# Antibody substitutions at a strand edge and its neighbouring loops

A polar group buried in an interface gives up its water and needs a partner in return. This site poses that problem several times over, mixing adjacent aspartates, arginines and exposed backbone with nonpolar patches of leucine, valine and proline. The target is a pyridoxamine 5'-phosphate oxidase N-terminal domain-containing protein from Actinomycetota, possibly just one domain of it, and the binder is an antibody Fv. All structures and binding effects here, however plausible, are computed rather than measured.

Target sequence: MWIIVDGGQVVFNTGRDTPKGRALARDSRVVICVDDPHPPYSFVQVQGVASLTDDSPELLDIATRIARRYMGAERAEEFGRRNAVPGELVVRVRPTKVIAGFDISG

Starting design: VH: QVQLVQSGAEVKKPGSSVKVSCKASGGNFKDFTFSWVRQAPGQGLEWMGRINPFDGTTNYAQKFQGRVTITADESTSTAYMELSSLRSEDTAVYYCASRLTIVREGSPGKYIWGQGTMVTVSS VL: DIQMTQSPSSLSASVGDRVTITCRASQGISKYLAWYQQKPGKAPKLLIYDASKLYTGVPSRFSGSGSGTDFTFTISSLQPEDIATYYCQQHLSLPLTFGGGTKVEIK

Structure prediction before any mutation:
Amino acid sequence: MWIIVDGGQVVFNTGRDTPKGRALARDSRVVICVDDPHPPYSFVQVQGVASLTDDSPELLDIATRIARRYMGAERAEEFGRRNAVPGELVVRVRPTKVIAGFDISG
Amino acid sequence: QVQLVQSGAEVKKPGSSVKVSCKASGGNFKDFTFSWVRQAPGQGLEWMGRINPFDGTTNYAQKFQGRVTITADESTSTAYMELSSLRSEDTAVYYCASRLTIVREGSPGKYIWGQGTMVTVSS
Amino acid sequence: DIQMTQSPSSLSASVGDRVTITCRASQGISKYLAWYQQKPGKAPKLLIYDASKLYTGVPSRFSGSGSGTDFTFTISSLQPEDIATYYCQQHLSLPLTFGGGTKVEIK
């Protein structure tokens, strides 16, 4: 799952009519986990409250910024437009708890 | 069930400013994005800008950048559009329009328009 | 800015006729196109969003299709109450932009 951090929030996209999208619309409490599978192992768990927006200009902006992070500046607009399709929502997670572990095993 | 009611018609002199209000009722004000669209007599529709009251973000069409200010007052559930340095070409009906952008379980999308406010700019 | 070219600018048709209006975007807008109806002295009324989705309460004789840059709006059987000006609008990229409008009249 591709994400960005914006104004202290974790931001990503999801489909309105997917299991994840419907679950978040029903229950805004969310846990996001990111692991580094290489030694030394680490993880970040973000617990928070999600808000979902259906706004195509915001979706285009967020999809482009996510694409910039993962695909680079030259391809950001192309992939942003490709990924900003009807049915996609912007999800913003306001963190309530952050747990991090470093050098979990040798 | 959401309704937008705009302030009344105004007659203005060139060089002055106008501030049009748009009062929302029947919904959670911060769940909506508010846009302003104008229409000169006999002409088409022209998008001016919008505000998202949830975070205060505004966006303006370049043509109006520097002359238009869009604001929102959550305590009165009212959006405002102020246009400065008025010219005769600014004579138009000014509409506010809202769209439900926050998604909650069971929330339908809603698109509502105000009744319009005629602004006449003449010497 | 994404320019919207709408045609025709006006048309006359008989009650019961099929009416077709087209809209072309200067850049790809996926399916982010809306169709509005406006009667004289009234605010625009949304008929169709996301190119083909009928807004709540809108009669089924109204439909839309298209993707990318080329879009079509159809009234399958024109009724007297459909006399109005129709506008397309792209809602993908700011600033949001409208087509020039199509005035529909009854012969």
């Amino acid at each position: 799952m591709w994400i960005i951090v914006d104004g202290g929030q974790v931001v990503f996209n999801t489909g309105r009519d997917t299991p994840k999208g419907r679950a978040l619309a029903r229950d805004s409490r969310v846990v996001i986990c990111v692991d580094d599978p290489h030694p030394p192992y680490s993880f970040v768990q973000v617990q928070g409250v999600a808000s979902l927006t259906d706004d195509s200009p915001e979706l285009l902006d967020i999809a482009t910024r996510i694409a910039r992070r993962y695909m680079g500046a030259e391809r950001a607009e192309e992939f942003g437009r490709r990924n900003a399709v009807p049915g996609e929502l912007v999800v913003r997670v306001r963190p309530t708890k952050v747990i991090a572990g470093f050098d979990i095993s040798g | 069930q959401v309704q937008l009611v705009q302030s009344g018609a105004e007659v203005k002199k060139p060089g002055s400013s106008v501030k049009v209000s748009c009062k929302a009722s029947g919904g959670n004000f911060k769940d909506f994005t508010f846009s302003w669209v104008r229409q000169a007599p006999g002409q088409g529709l022209e998008w001016m800008g919008r505000i998202n009251p949830f975070d205060g973000t505004t966006n303006y069409a370049q043509k109006f950048q520097g002359r238009v200010t869009i604001t929102a007052d959550e305590s009165t559930s009212t959006a405002y559009m102020e246009l400065s340095s008025l010219r005769s070409e600014d004579t138009a009906v000014y509409y506010c329009a809202s769209r439900l952008t926050i998604v909650r379980e069971g929330s339908p999308g809603k698109y509502i328009w105000g009744q319009g406010t005629m602004v006449t700019v003449s010497s | 800015d994404i320019q919207m070219t709408q045609s025709p600018s006006s048309l006359s048709a008989s009650v019961g006729d099929r009416v077709t209006i087209t809209c072309r975007a200067s850049q790809g807008i996926s399916k982010y196109l809306a169709w509005y109806q406006q009667k004289p002295g009234k605010a625009p009324k949304l008929l169709i969003y996301d190119a083909s989705k009928l807004y709540t309460g809108v009669p089924s004789r109204f439909s839309g299709s298209g993707s990318g840059t080329d879009f079509t709006f159809t009234i399958s059987s024109l009724q007297p109450e459909d006399i109005a000006t129709y506008y397309c609008q792209q809602h993908l990229s700011l600033p949001l932009t409208f087509g020039g409008g199509t005035k529909v009249e009854i012969k």

Binder residues carry H: for the heavy chain or L: for the light, and target residues have no prefix. Numbering runs sequentially along each chain.

At the start, CDR-H3 pairs its backbone with L52 and D54, while H:R99 and H:R50 form salt bridges with D54 and D55. The light chain covers S56, P57, L60, R81 and the A84–P86 loop.

## Trial 1: H:R50H + L:L92S

This pair is far less likely to bind than the start, by the model, and yields no reliable pose. Histidine in CDR-H2 is shorter than the arginine that reached D55, and mostly uncharged. Serine in CDR-L3 lacks the nonpolar surface that leucine laid against L60. Either loss could be responsible.

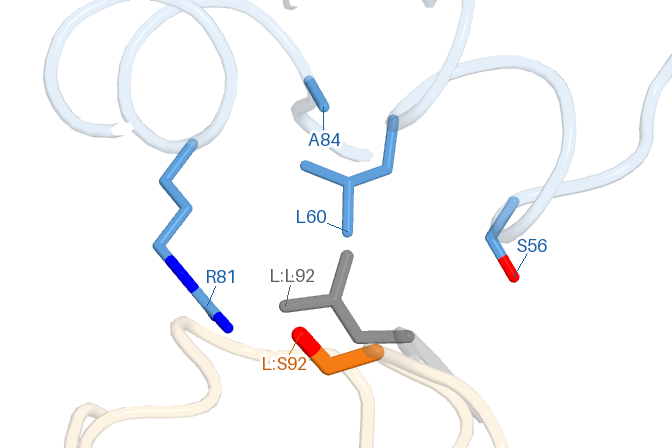
L:L92S, laid onto the earlier pose near S56, L60, R81 and A84, with the old side chain gray, the new one orange and target residues blue. Only one of the repeated predictions is pictured each time, with dashes for its possible hydrogen bonds; only those that persist from model to model count as bonds in the text.

## Trial 2: H:R99D + H:T101V + H:R104V

These CDR-H3 substitutions rank far lower, and the model cannot place the antibody with confidence. Aspartate puts negative charge where arginine paired with D54, so repulsion is plausible. However, H:T101, whose backbone bonded to D54, also loses its hydroxyl, and H:R104, which grazed A25, loses its charge.

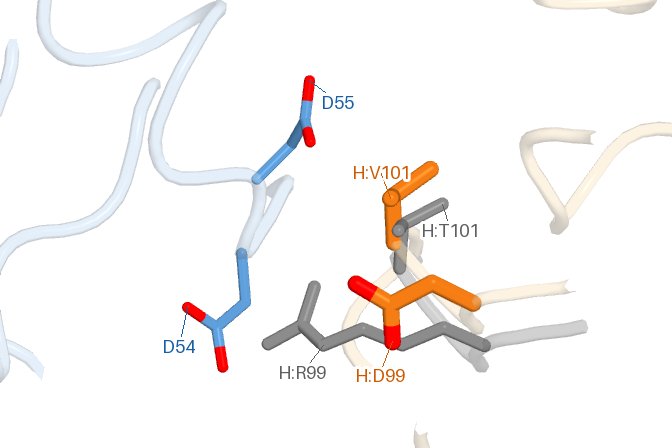
H:T101V and H:R99D beside D54 and D55.

## Trial 3: H:N28I + L:S30N

The variant is a better predicted binder, and both substitutions carry forward. H:28 in CDR-H1 makes no lasting contact as either residue. In CDR-L1, asparagine extends serine's light touch on V85 and P86 to A84, and nearby L:Y32 gains a hydrogen bond to the A84 backbone. A closer fit to this loop may explain the gain, though neither substitution is tested alone.

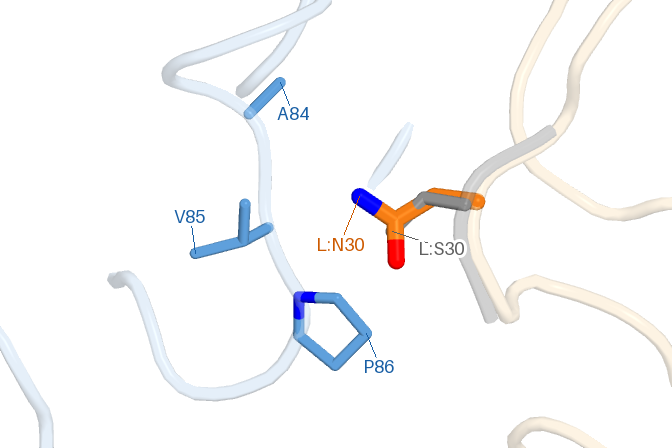
L:S30N next to A84, V85 and P86.

## Trial 4: H:R104Q + L:L94V

The design ranks far below the best design so far. Glutamine still brushes A25, and valine in CDR-L3 still rests on P57. Elsewhere, H:R99 stops packing against D54, but the contacts hardly explain so large a drop.

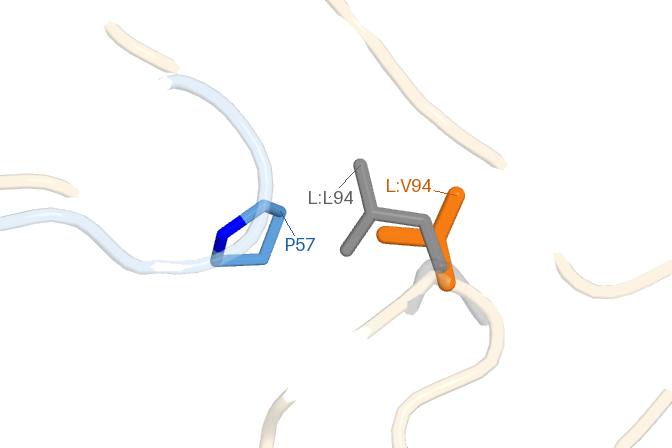
L:L94V beside P57.

## Trial 5: H:L100R + L:K31E + L:S93A

By the model, this combination is more likely to bind, and it becomes the best design so far. H:R100 only skims D54, as leucine did. L:E31 settles against P86, which lysine barely reached, and L:A93 makes a new, faint contact with L60.

Neighbours change too. L:N30 now hydrogen-bonds to the backbone of R81 and A84, and H:V103 packs against T53. These gains may outweigh the lost backbone bonds from H:E105 to A25 and from L:Y32 to A84.

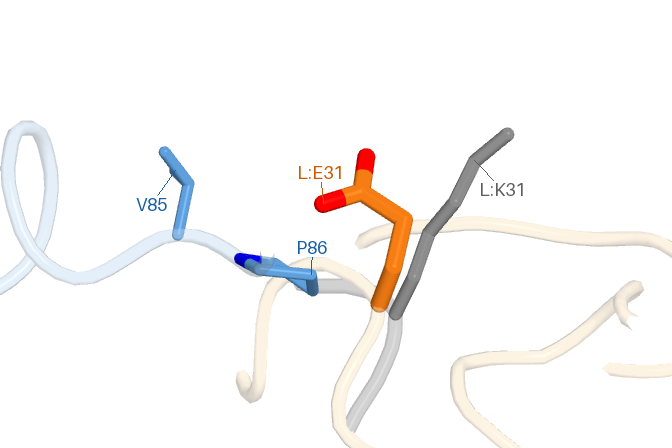
L:K31E near V85 and P86.

## Trial 6: H:R99K + H:E105Y + L:N30D

The result is a poorer predicted binder. Lysine preserves the salt bridge and hydrogen bond with D54, and tyrosine touches A25 as well as R26. L:D30, however, loses asparagine's bonds to R81 and A84 and its packing on V85, while L:E31 and L:D50 come away from P86. L:Y32 regains its bond to A84. Aspartate's side chain cannot donate a hydrogen bond to a backbone carbonyl, which makes it a plausible culprit.

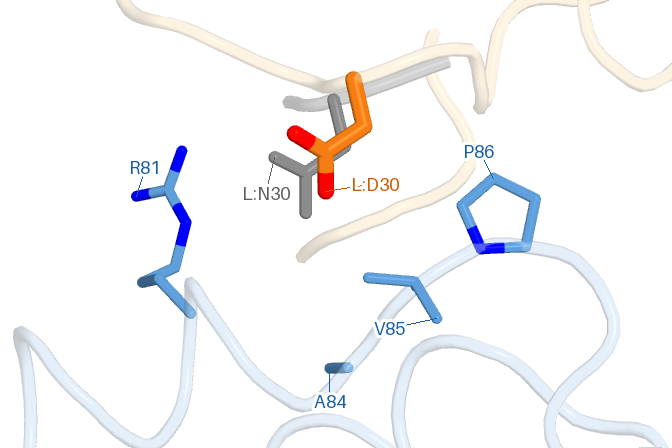
L:N30D with R81, A84, V85 and P86.

## Trial 7: H:R50S + H:T101H + L:Y32R

Together these rank lower. H:S50 gives up both the D55 salt bridge and packing against P57. L:R32 keeps S56 and P86 but loses the tyrosine's contacts with A84 and V85, including the hydrogen bond. H:H101 holds the backbone pairing with D54 and adds bonds to T53, apparently too little to compensate.

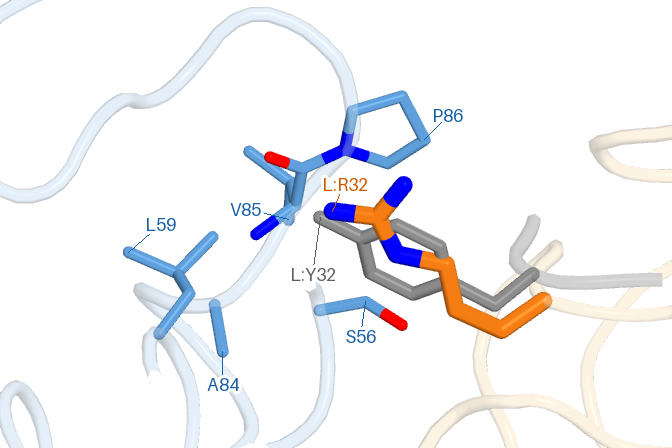
L:Y32R among S56, L59, A84, V85 and P86.

## Trial 8: H:E105P + L:E31R + L:H91Y

The ranking is essentially unchanged, so the trial 5 design stays. Proline trades contact with R26 for A25. L:R31 lies against P86 as glutamate did, suggesting that the sign of the charge matters little there. L:Y91 in CDR-L3 keeps its bond to S56, which comes from the binder's backbone and needs no particular side chain.

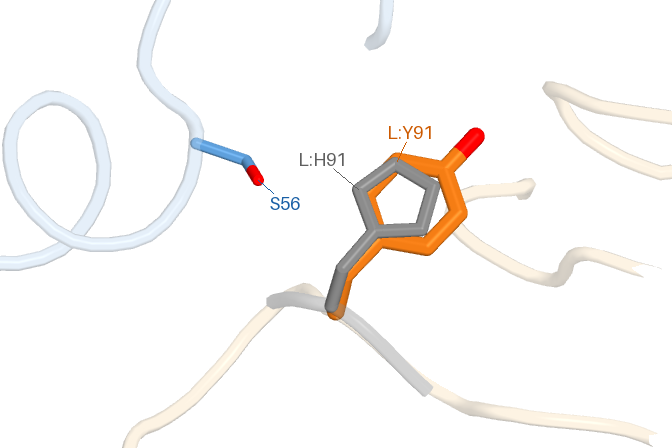
L:H91Y beside S56.

## Trial 9: L:Q27D + L:L92W

The model rates this pair less likely to bind. In CDR-L1, aspartate turns a hydrogen bond with R81 into a salt bridge, and tryptophan spreads from L60 onto R81 and A84. Yet L:N30 loses its bonds to the R81 and A84 backbone, although L:Y32 picks up A84. The large ring may crowd the asparagine, so added contact can come at a neighbour's expense.

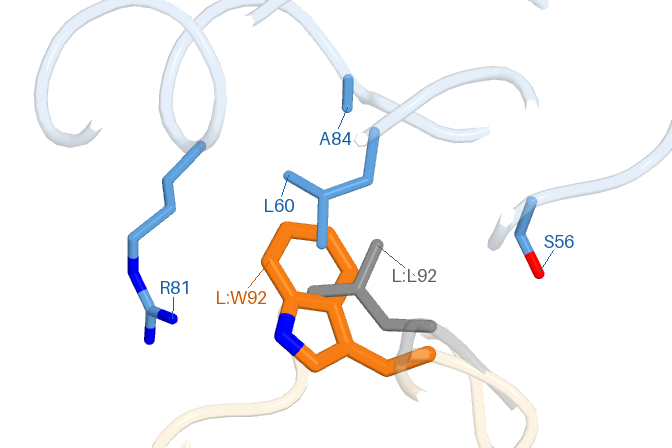
L:L92W against S56, L60, R81 and A84.

## Trial 10: H:R99S + H:E105W + L:L92V

A far poorer predicted binder results. Serine loses arginine's hold on D54 and removes positive charge near the aspartates. Tryptophan stays on R26, and valine touches S56 as well as L60, while L:N30 slips off V85. The change at H:99 is the most visible, but it is not isolated.

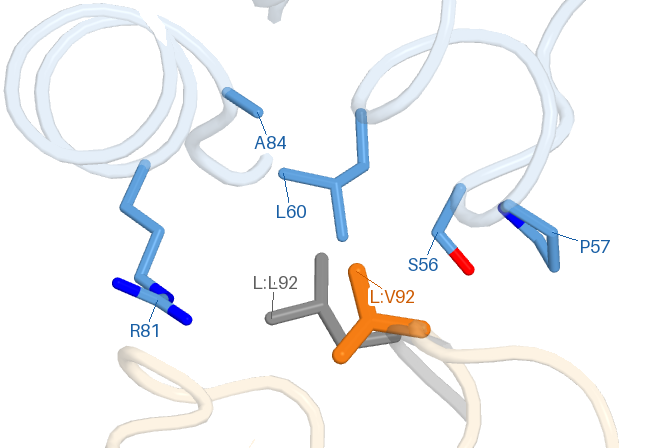
L:L92V with S56, P57, L60, R81 and A84.

## Trial 11: H:R99Y + H:I102M + L:N30D

This variant ranks far lower and adopts a different pose. H:Y99 leaves D54 to hydrogen-bond with R75 and E78 and pack against F79. H:M102 lies on R82 and N83, whereas isoleucine grazed L52 and T53, and L:D30 has no persistent contact. With the whole antibody moved, these contacts say little about the original site.

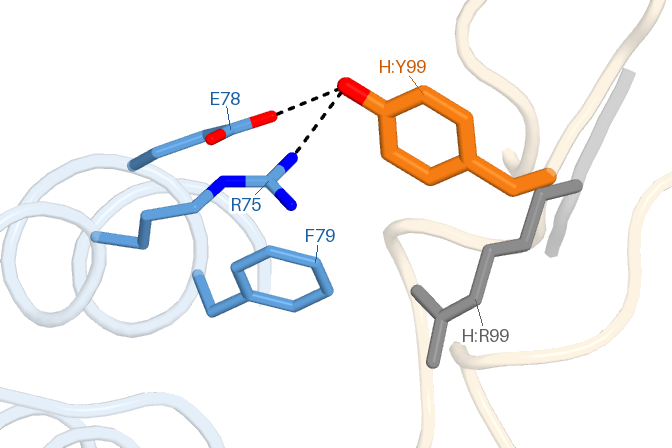
H:R99Y near R75, E78 and F79, with the old binder laid onto the new pose.

## Trial 12: H:V103S + L:Y32M + L:L92F

Binding is less likely with these substitutions, by the model. H:S103 keeps the backbone pairing with L52 and contact with L89, but loses valine's packing against T53 and D54. Methionine cannot make the tyrosine's hydrogen bond to V85, and it also lets go of A84. Phenylalanine adds R81 to its contact with L60, seemingly without offsetting these losses.

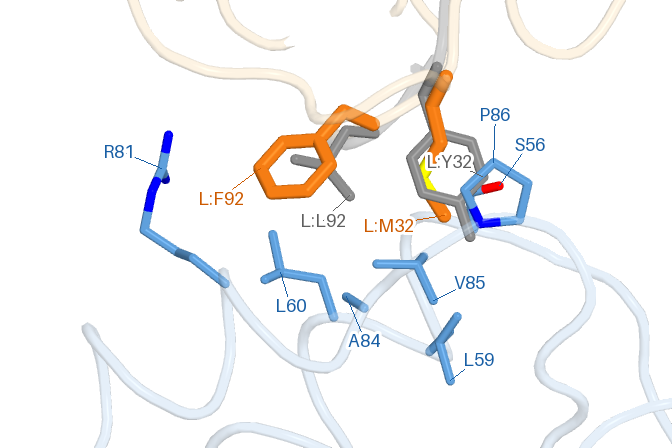
L:Y32M and L:L92F with S56, L60, R81 and the A84–P86 loop.

## Trial 13: L:E31D + L:L94F

The pair ranks about level with the best design so far and is not kept. The shorter aspartate only brushes P86, phenylalanine takes over leucine's place on P57, and L:N30 loses its packing on V85. There appears to be room for an aromatic ring at L:94, with no evident benefit.

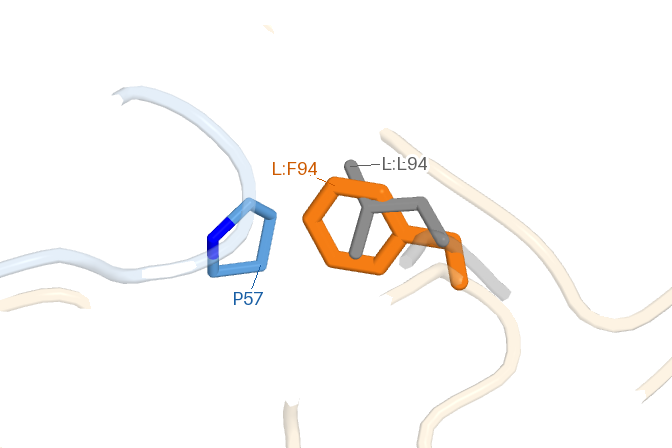
L:L94F beside P57.

## Trial 14: H:R50Y + H:V103W + H:E105W

These aromatic substitutions make a poorer predicted binder. H:Y50 scarcely meets D55, with no salt bridge and no packing on P57. H:W103 keeps L52 and L89 and reaches R16, but gives up T53 and D54. H:W105 covers A25 and R26. The added bulk may be a poor exchange for a charge pair and valine's compact fit.

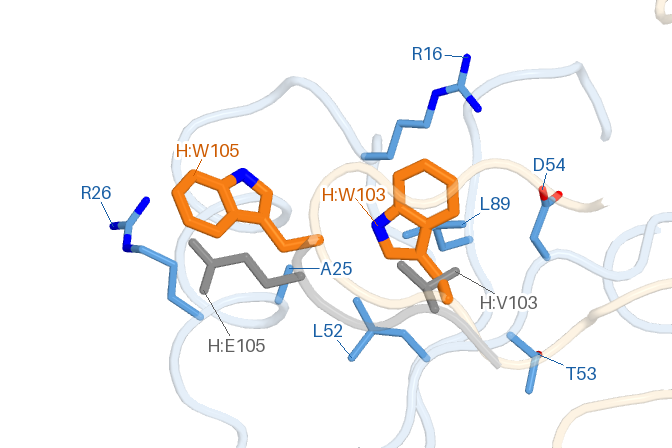
H:V103W and H:E105W with R16, A25, R26, L52, T53, D54 and L89.

## Trial 15: H:R99G + H:I102Y

The ranking falls steeply. Glycine abandons D54, removes a positive charge and may loosen CDR-H3, where H:T101 no longer packs against D55. Tyrosine rests on S51 in place of isoleucine's slight contact with L52 and T53.

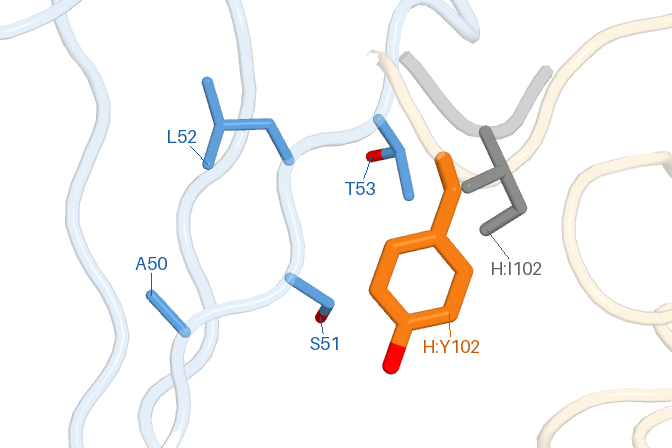
H:I102Y along A50, S51, L52 and T53.

## Trial 16: H:T101S + H:V103G + L:L92K

By the model, this design is far less likely to bind, and no dependable pose emerges. H:T101 and H:V103 paired with the target backbone and packed along L52–D55. Both are β-branched, favoring an extended chain, so serine and glycine may weaken that geometry as well as the packing. Lysine also brings charge to a position that faced nonpolar L60.

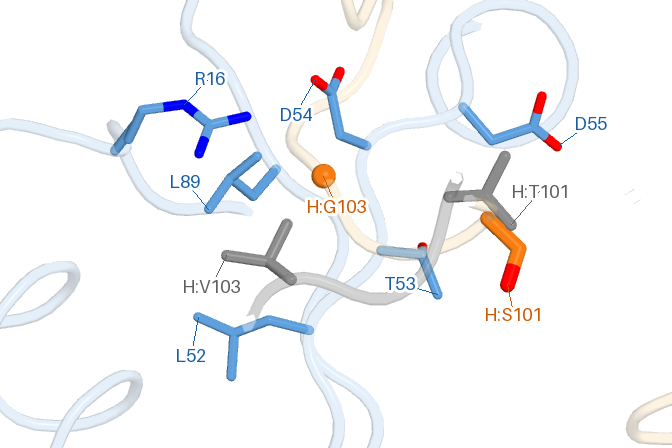
H:V103G and H:T101S, laid onto the earlier pose near L52, T53, D54, D55 and L89.

## Trial 17: H:R99K + H:Y111E + L:H91Y

This combination ranks higher and replaces the trial 5 design as the best design so far. Lysine loses steady contact with D54, H:111 in CDR-H3 stays off the target as either residue, and L:Y91 retains its backbone bond to S56. The contacts do not explain the gain. H:R99K and L:H91Y each appeared earlier without an improvement, but with other partners, so H:Y111E cannot take sole credit. The D54 salt bridge is evidently dispensable here, although H:99 keeps its positive charge.

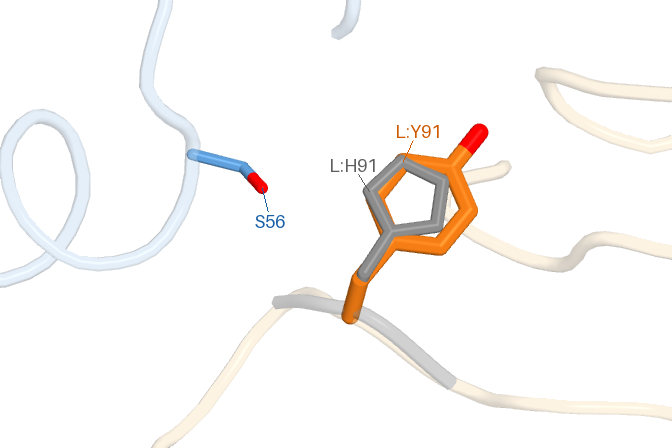
L:H91Y next to S56.

## Trial 18: H:F34Y + H:F54L

The variant is about as likely to bind as the trial 17 design, by the model, and is not adopted. H:34 in CDR-H1 has no stable target contact before or after, and leucine in CDR-H2 loses only a glancing touch on S51.

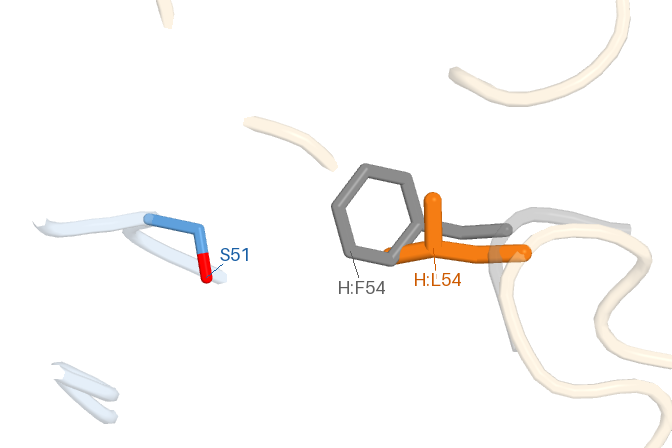
H:F54L near S51.

## The resulting design

The best design overall comes from trial 17. It carries H:N28I + H:R99K + H:L100R + H:Y111E + L:S30N + L:K31E + L:H91Y + L:S93A. It is a far better predicted binder than the start, with a confidently modelled interface.

Final design: VH: QVQLVQSGAEVKKPGSSVKVSCKASGGIFKDFTFSWVRQAPGQGLEWMGRINPFDGTTNYAQKFQGRVTITADESTSTAYMELSSLRSEDTAVYYCASKRTIVREGSPGKEIWGQGTMVTVSS VL: DIQMTQSPSSLSASVGDRVTITCRASQGINEYLAWYQQKPGKAPKLLIYDASKLYTGVPSRFSGSGSGTDFTFTISSLQPEDIATYYCQQYLALPLTFGGGTKVEIK

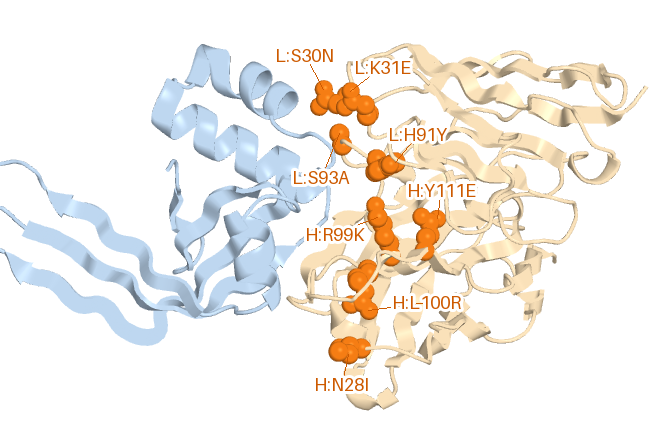
The whole final complex, with the target pale blue, the binder pale orange and side chains that differ from the start as orange spheres.

## What this target wants from a binder

Every trial combines substitutions, so preferences at single positions are inferences.

Along L52–D55, the predictions favor backbone pairing by compact, β-branched H:T101 and H:V103, with the valine also covering L89. They favor arginine at H:50, opposite D55, and arginine or lysine at H:99. Every neutral or acidic replacement at H:99 comes with a large drop, though a direct salt bridge is not required.

At R81 and the A84–P86 loop, they favor side chains that can donate hydrogen bonds to exposed backbone: asparagine at L:30 and tyrosine at L:32, whose ring also packs across the loop. L:Q27 and L:G28 add bonds to R81. Against the helix, leucine suits L:92 opposite L60, and leucine or phenylalanine suits L:94 on P57. L:31 appears tolerant of either charge.

The predictions discourage aspartate at L:30, smaller, bulkier or charged residues at L:92, and either shrinking or enlarging H:V103. Replacing H:R104 also accompanies large drops, despite its slight contact. Above all, they favor preserving the backbone hydrogen bonds and close packing over reaching more target residues with larger side chains.